# Fitting a helical minibinder to a MazG-like domain

How does a small protein cover a helical surface on which oily side chains lie among polar and charged ones? Burying the hydrocarbon releases water, but any polar group buried with it needs a new partner. Our target, an NTP pyrophosphohydrolase MazG-like domain-containing protein, poses this problem to an 84-residue minibinder. Every structure and binding outcome here is a computed prediction rather than a measurement.

The target sequence: MTGNEYQKLADRTRSVPDSQKEDMLRHAVFGLSSESGEVSGILQKIYQGHEFDKEHFKKELGDCMWMIAEACTALEITMDDVMETNIEKLKKRFPDGFSIEKSLHRQEGDV

The starting binder: NRVEDALDDAFDALDDAEDAAEDMAKSSGGEDEFYSFLDSGGDGDLFMSFVLKASKKAPKSDFVDYLSAGTDLVSAAADLLDAQ

This is the structural model for those sequences.
Amino acid sequence: MTGNEYQKLADRTRSVPDSQKEDMLRHAVFGLSSESGEVSGILQKIYQGHEFDKEHFKKELGDCMWMIAEACTALEITMDDVMETNIEKLKKRFPDGFSIEKSLHRQEGDV
Amino acid sequence: NRVEDALDDAFDALDDAEDAAEDMAKSSGGEDEFYSFLDSGGDGDLFMSFVLKASKKAPKSDFVDYLSAGTDLVSAAADLLDAQ
């Protein structure tokens, strides 16, 4: 399943009309912030060596994905657009990270 | 180790989300609400006030950056589940 396919399916669960896109965006951004806080709490438990409910953690990540998809719908963009923007940001932030494996496996002059 | 690397990535994604939200605050004039939210330790009413301003005035690209940080968090958390 692609991010764009997920976004269409996630939008089918929404009963709010498209005419309320600004309300959708506020709800999605707030919802993502709230779910991220729950994820952060689970991360702290894992960091401390405590047990955690793996299936509950998966559900929290699914809620994050749903909020991201709804925000994309409200902005009239796709999840693939967001993911591509993220990859471009990561390439700028870690330019050697995206090419380090190629450099380690192909030495200069052996190309 | 894989668990520690995934945890570090997840916390870095949360920091990236805060940075993106700060950019939204600067672009929308919502700095007072955003910094008050941080100082309060995460007051939800202050965050909603900030998002209201951002939704009206911040450029779409600032929201894309925030959502991008969200995808980083989900990816790092998924890596953590795989490492367990």
């Amino acid at each position: 399943m692609t991010g764009n396919e997920y976004q269409k399916l996630a939008d089918r669960t929404r009963s709010v009309p498209d005419s309320q896109k600004e309300d959708m965006l506020r709800h999605a951004v707030f919802g993502l912030s709230s779910e991220s806080g729950e994820v952060s709490g689970i991360l702290q438990k894992i960091y401390q060596g405590h047990e955690f409910d793996k299936e509950h953690f998966k559900k929290e990540l699914g809620d994050c994905m749903w909020m991201i998809a709804e925000a994309c719908t409200a902005l009239e963009i796709t999840m693939d657009d967001v993911m591509e923007t993220n990859i471009e940001k990561l390439k700028k932030r870690f330019p050697d990270g995206f090419s380090i494996e190629k450099s380690l496996h192909r030495q200069e002059g052996d190309v | 180790n894989r668990v520690e690397d995934a945890l570090d990535d997840a916390f870095d994604a949360l920091d990236d989300a805060e940075d993106a939200a700060e950019d939204m605050a600067k672009s929308s004039g919502g700095e007072d609400e955003f910094y008050s939210f941080l100082d309060s330790g995460g007051d939800g009413d202050l965050f909603m006030s900030f998002v209201l301003k951002a939704s009206k005035k911040a450029p779409k690209s600032d929201f894309v950056d925030y959502l991008s940080a969200g995808t980083d968090l989900v990816s790092a958390a998924a890596d953590l589940l795989d490492a367990q």

All substitutions are in the binder, which meets the target through helices 1, 3 and 4. We compare each variant with the reference, the best design so far, initially the starting binder.

## 1. Positions 10, 11, 46 and 48

We begin with Ala10 to Val, Phe11 to Glu, Leu46 to Ile and Met48 to Leu. Ala10 touches target Leu43, Phe11 target Leu43 and Gln44, and Met48 target Phe30; Leu46 has no regular partner. The combination is predicted to be severely damaging. No reliable bound arrangement emerges. A carboxylate beside leucine is a plausible cause, though no substitution is isolated.

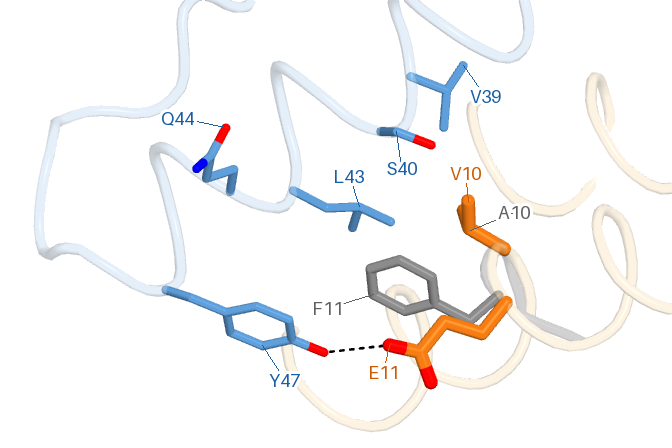
Phe11 to Glu and Ala10 to Val near target Leu43, Gln44 and Tyr47, with old side chains gray, new ones orange and target residues blue. Throughout, dashed lines are the polar contacts of just the one model drawn; a bond that most other predictions lack is treated as absent in the text.

## 2. Positions 10 and 68

Next come Ala10 to Pro, beside target Leu43, and Ser68 to Leu, where serine hydrogen-bonds to target Asn86. This pair is predicted to be highly damaging, and the binder's placement becomes uncertain. Proline disrupts helices and leucine lacks serine's hydroxyl, so either could be responsible.

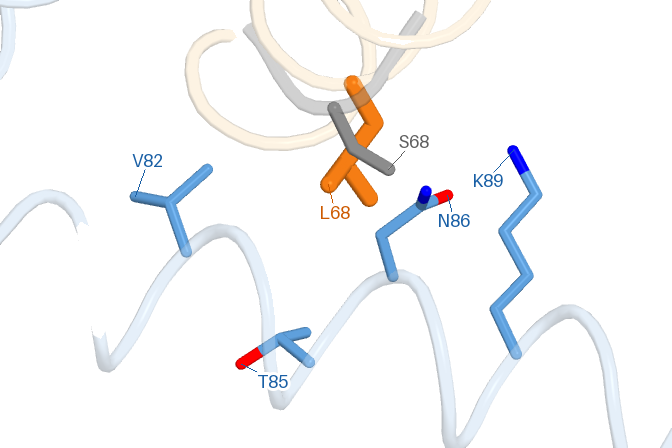
Ser68 to Leu near target Val82, Thr85, Asn86 and Lys89.

## 3. Positions 77 and 78

In helix 4, we change Ala77 to Gly and Ala78 to Leu. Ala77 rests against target Phe57 and Leu61, while Ala78 only grazes the latter. The pair is predicted to be advantageous and becomes the reference. Gly77 makes little contact, Leu78 now packs against target Leu61, and binder Leu81 loses a backbone hydrogen bond to target Lys54. Shifting the bulk along the helix may improve the fit.

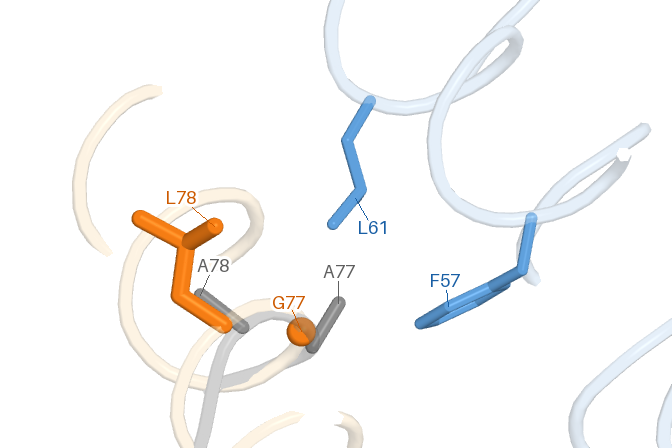
Ala77 to Gly and Ala78 to Leu beside target Phe57 and Leu61.

## 4. Position 68

Ser68 to Tyr, on its own, replaces the partner of target Asn86. It is predicted to be severely damaging, leaving no dependable model of the complex. Tyrosine keeps a hydroxyl but carries it beyond a large ring, probably too far out for this close contact.

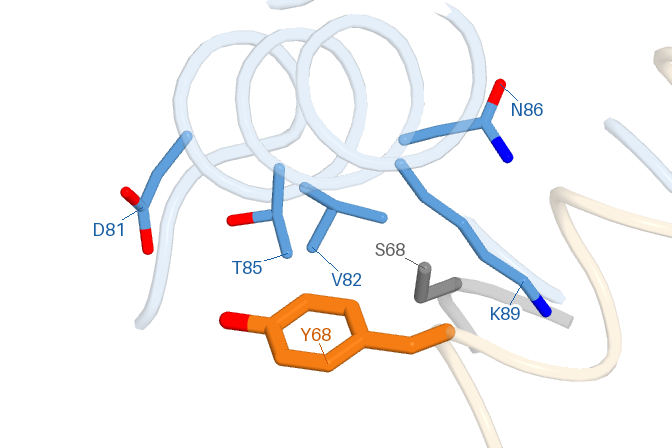
Ser68 to Tyr near target Val82, Thr85, Asn86 and Lys89.

## 5. Positions 52 and 84

Leu52 to Pro alters a contact with target Arg26, and Gln84 to Met one with target Phe52. Together they are predicted to be strongly damaging. Both contacts survive and Met84 also reaches target Ile46, although binder Phe11 leaves target Gln44. Proline straining helix 3 may explain more than these contacts do.

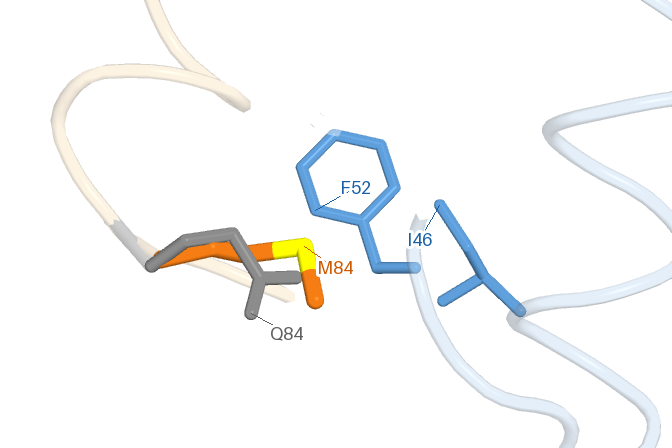
Gln84 to Met beside target Ile46 and Phe52.

## 6. Position 44

Gly44 to Ser adds a side chain where the binder just brushes target Phe30. The substitution is predicted to be tolerated, with no clear gain, so glycine stays. Serine does pack against the ring, but such a small polar group probably buries little.

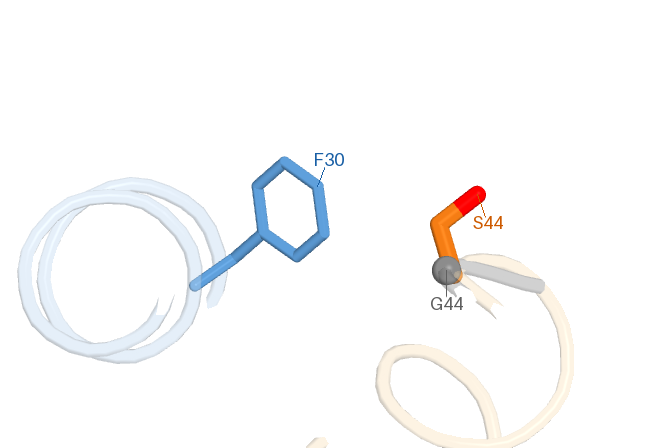
Gly44 to Ser beside target Phe30.

## 7. Position 63

Phe63 to Met replaces a ring spanning target Leu25, Val29 and Leu75. This single change is predicted to be very damaging. Of those partners, methionine keeps only Leu25, and a new hydrogen bond from binder Tyr66 to the target Ser33 backbone does not compensate. The broad ring seems to fill a space that a slender chain cannot.

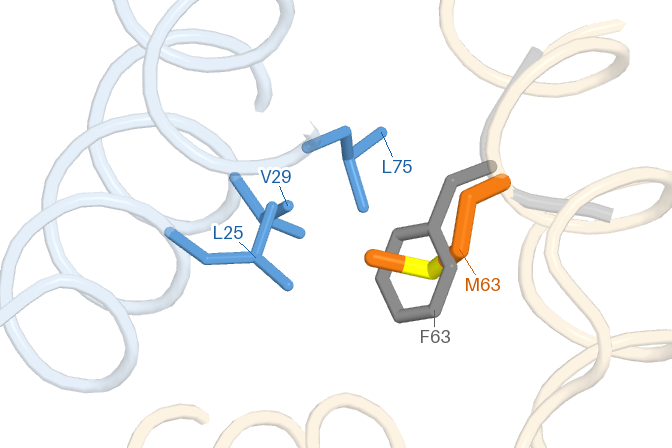
Phe63 to Met among target Leu25, Val29 and Leu75.

## 8. Positions 48, 60, 66 and 81

This variant combines Met48 to Tyr, Lys60 to Glu, Tyr66 to Phe and Leu81 to Phe. Met48 touches target Phe30, Lys60 hydrogen-bonds to the target Leu75 backbone, and Tyr66 meets target Val29 and Leu32. Leu81 sits among target Phe52, Lys54, Phe57 and Lys58. The set is predicted to be severely damaging, with no trustworthy placement. Glutamate cannot donate lysine's hydrogen bond, and the added rings may crowd their neighbors.

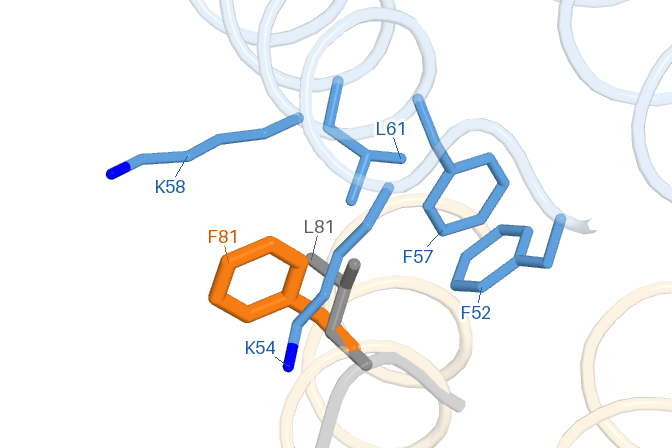
Leu81 to Phe among target Phe52, Lys54, Phe57 and Lys58.

## 9. Positions 11, 56, 73 and 80

Now consider Phe11 to Met, Lys56 to Glu, Leu73 to Asp and Leu80 to Ala. Phe11 covers target Leu43 and Gln44, and Lys56 skims target Glu22. Leu73 contacts target Ser36 and Val39, and Leu80 target Phe52 and Phe57. The variant is predicted to be highly damaging, and its binding mode is unresolved. Lost hydrophobic bulk, a buried aspartate and charge repulsion could all contribute.

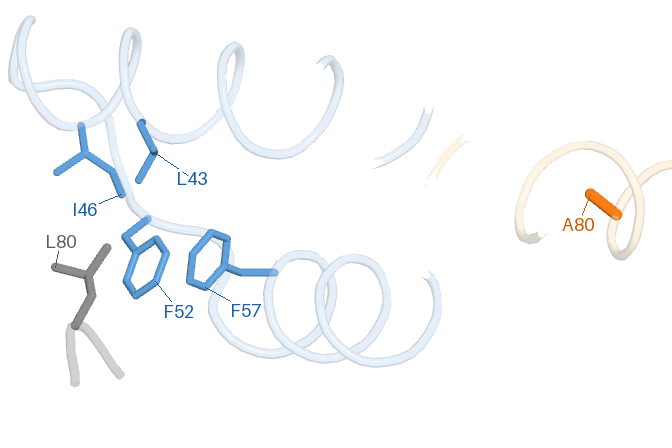
Leu80 to Ala near target Leu43, Ile46, Phe52 and Phe57, with the variant superimposed on the earlier design's pose.

## 10. Position 17

Ala17 to Ile enlarges a helix 1 residue with no consistent target contact. It is predicted to be advantageous, and we carry it into the reference. Isoleucine only grazes target Ser36. Elsewhere, binder Tyr66 gains hydrogen bonds to the backbone of target Val29 and Ser33, and binder Leu67 meets target Ile68, while binder Leu78 loosens from target Leu61. The benefit may be indirect, through how the helices settle.

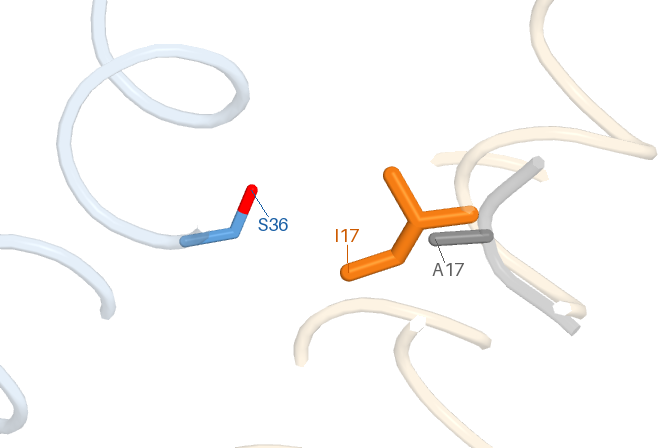
Ala17 to Ile near target Ser36.

## 11. Position 11

Phe11 to Ser replaces the ring lying on target Leu43 and Gln44. The substitution is predicted to be damaging. Serine holds no lasting contact, which suggests that this patch needs a larger nonpolar cover.

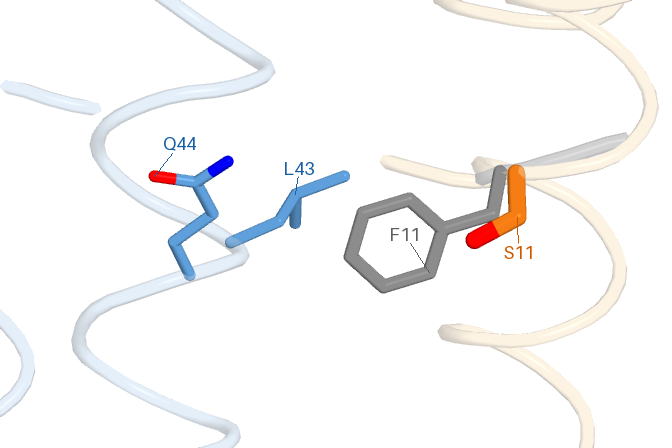
Phe11 to Ser beside target Leu43 and Gln44.

## 12. Position 81

Leu81 to Ile moves a branch point among target Phe52, Lys54, Phe57 and Lys58. This is predicted to be tolerated, and the reference stands. Isoleucine keeps the same partners, presumably because its size and hydrophobicity match leucine's.

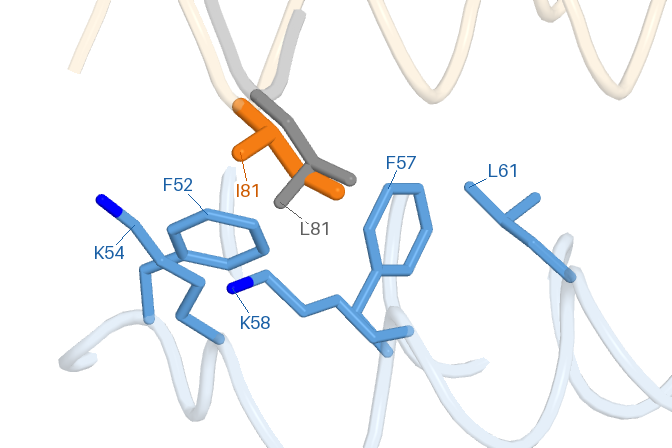
Leu81 to Ile among target Phe52, Lys54, Phe57 and Lys58.

## 13. Position 16

Asp16 to Ser changes a residue that forms a salt bridge with target Arg93. The change is predicted to be tolerated, without displacing the reference. The bridge disappears at no evident cost, perhaps because water solvates the separated charges about as well.

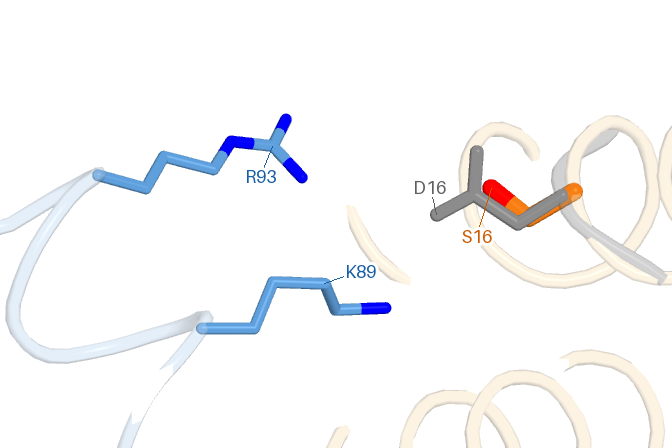
Asp16 to Ser near target Lys89 and Arg93.

## 14. Positions 11, 68, 70 and 71

Here we make Phe11 to Glu, Ser68 to Thr, Gly70 to Trp and Thr71 to His. Phe11 lies on target Leu43 and Gln44, and Ser68 bonds to target Asn86. Gly70 lightly touches target Leu32 and Ile68, and Thr71 packs against the latter. The combination is predicted to be severely damaging, yielding no credible complex. Crowding along helix 4 could compound the loss of Phe11.

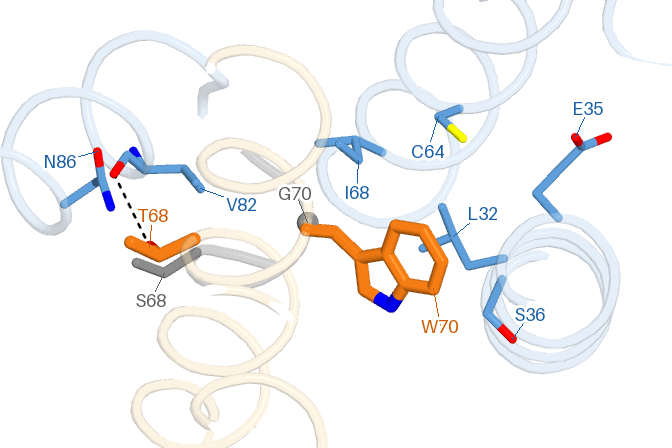
Gly70 to Trp and Ser68 to Thr near target Leu32, Ser36, Ile68 and Asn86.

## 15. Positions 14 and 81

Leu14 to Met, against target Ser36 and Ser40, accompanies Leu81 to Ile, among target Phe52, Lys54, Phe57 and Lys58. The pair is predicted to be damaging. Ile81 keeps its partners, but Met14 loses target Ser36. Since Ile81 alone is neutral, methionine is the likelier cause.

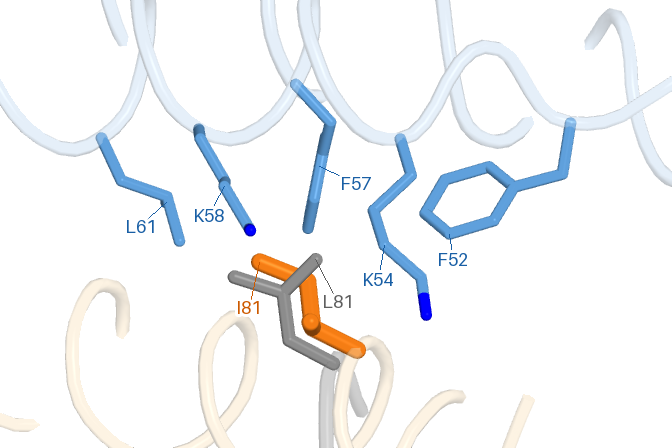
Leu81 to Ile beside target Phe52, Lys54, Phe57 and Lys58.

## 16. Positions 11, 51, 52 and 78

We next take Phe11 to Asn, Val51 to Ala, Leu52 to Lys and Leu78 to Ala. Phe11 covers target Leu43 and Gln44, Val51 and Leu52 share target Arg26, Val51 also meets target Val29, and Leu78 brushes target Leu61. Together these are predicted to be damaging. Asn11 trades its packing for a hydrogen bond to target Tyr47, Ala51 and Ala78 make only faint contact, and Lys52 stays on target Arg26. Lost nonpolar burial probably outweighs the new bond.

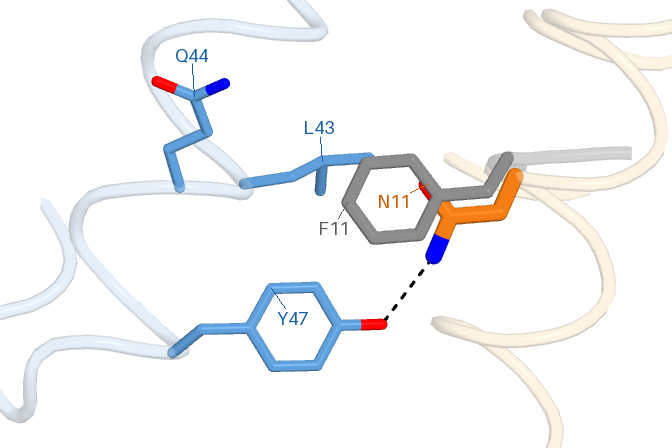
Phe11 to Asn near target Leu43, Gln44 and Tyr47.

## 17. Positions 45, 52, 55 and 76

This variant carries Asp45 to Ala, Leu52 to Glu, Ser55 to Val and Ala76 to Lys. Leu52 and Ser55 touch target Arg26; the others have no stable partner. The set is predicted to be advantageous and becomes the reference. Val55 spreads across target Glu22, Leu25 and Arg26, Glu52 stays against Arg26, and Ala45 and Lys76 remain unengaged. Binder Lys56 gains a salt bridge to target Glu22, and binder Met48 reaches target Arg26. Broader packing and complementary charge may both help, but we cannot separate them.

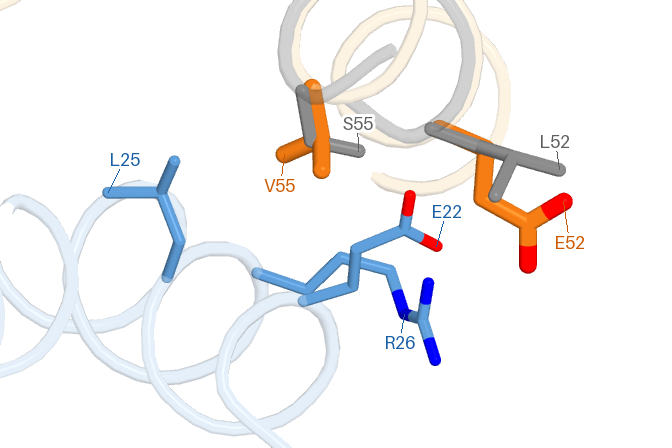
Ser55 to Val and Leu52 to Glu beside target Glu22, Leu25 and Arg26.

## 18. Positions 47, 56, 68 and 81

Consider Phe47 to Ile, Lys56 to Arg, Ser68 to Leu and Leu81 to Trp. Phe47 spans target Val29, Phe30 and Ser33, Lys56 pairs with target Glu22, and Ser68 with target Asn86. Leu81 lies among target Phe52, Lys54, Phe57 and Lys58. The variant is predicted to be strongly damaging. Ile47 retains only target Phe30, Arg56 loses the salt bridge, and Leu68 touches target Asn86 without hydrogen bonding. Trp81 bonds to target Lys54 but leaves target Phe52. These losses probably accumulate.

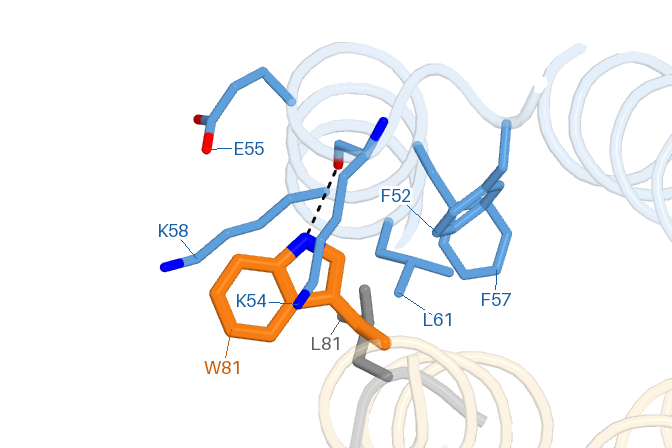
Leu81 to Trp near target Phe52, Lys54, Phe57 and Lys58.

## 19. Positions 10 and 44

Ala10 to Val sits against target Leu43, and Gln44's neighbor on the target surface is unchanged in sequence, while Gly44 to Ser alters the binder's faint contact with target Phe30. The pair is predicted to be tolerated and is not adopted. Val10 stays on target Leu43, and Ser44 packs against target Phe30. Both sites apparently have a little room, though filling it brings no net benefit.

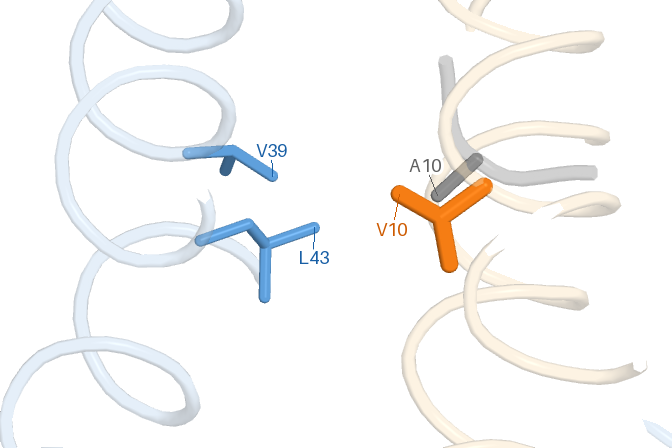
Ala10 to Val beside target Val39 and Leu43.

## What this target asks of a binder

Variant 17 is the best design overall, predicted to bind far better than the start and with a confidently modelled interface. It carries Ile17, Ala45, Glu52, Val55, Lys76, Gly77 and Leu78.

The final binder: NRVEDALDDAFDALDDIEDAAEDMAKSSGGEDEFYSFLDSGGDGALFMSFVEKAVKKAPKSDFVDYLSAGTDLVSKGLDLLDAQ

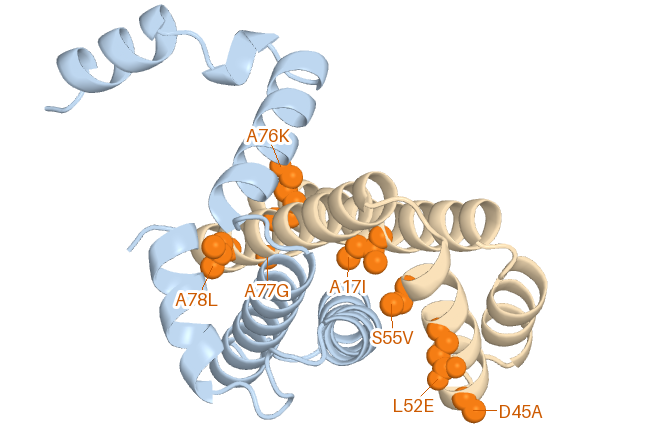
The final complex, with the target pale blue, the binder pale orange and side chains that differ from the start as orange spheres.

The predictions favor hydrophobic coverage from all three contacting helices. Single substitutions best support Phe63 across target Leu25, Val29 and Leu75, Phe11 over target Leu43, and Ile17, whose benefit looks indirect. They also favor small, polar Ser68 opposite target Asn86, and accept either leucine or isoleucine at binder position 81, beside target Phe52 and Phe57.

Less directly, they favor keeping binder Leu14 on target Ser36 and Ser40, Phe47 on target Val29 and Phe30, and Tyr66 within reach of the target backbone. Binder Val55, Glu52 and Lys56 suit the region around target Glu22 and Arg26, and Gly77 with Leu78 suits target Leu61, although each group is supported only as part of a combination. The salt bridge to target Arg93 appears dispensable.

The predictions argue against shrinking the aromatic residues at binder positions 11 and 63 or putting bulk at 68. More tentatively, they warn against proline in the contacting helices and carboxylates against the target's hydrophobic patches.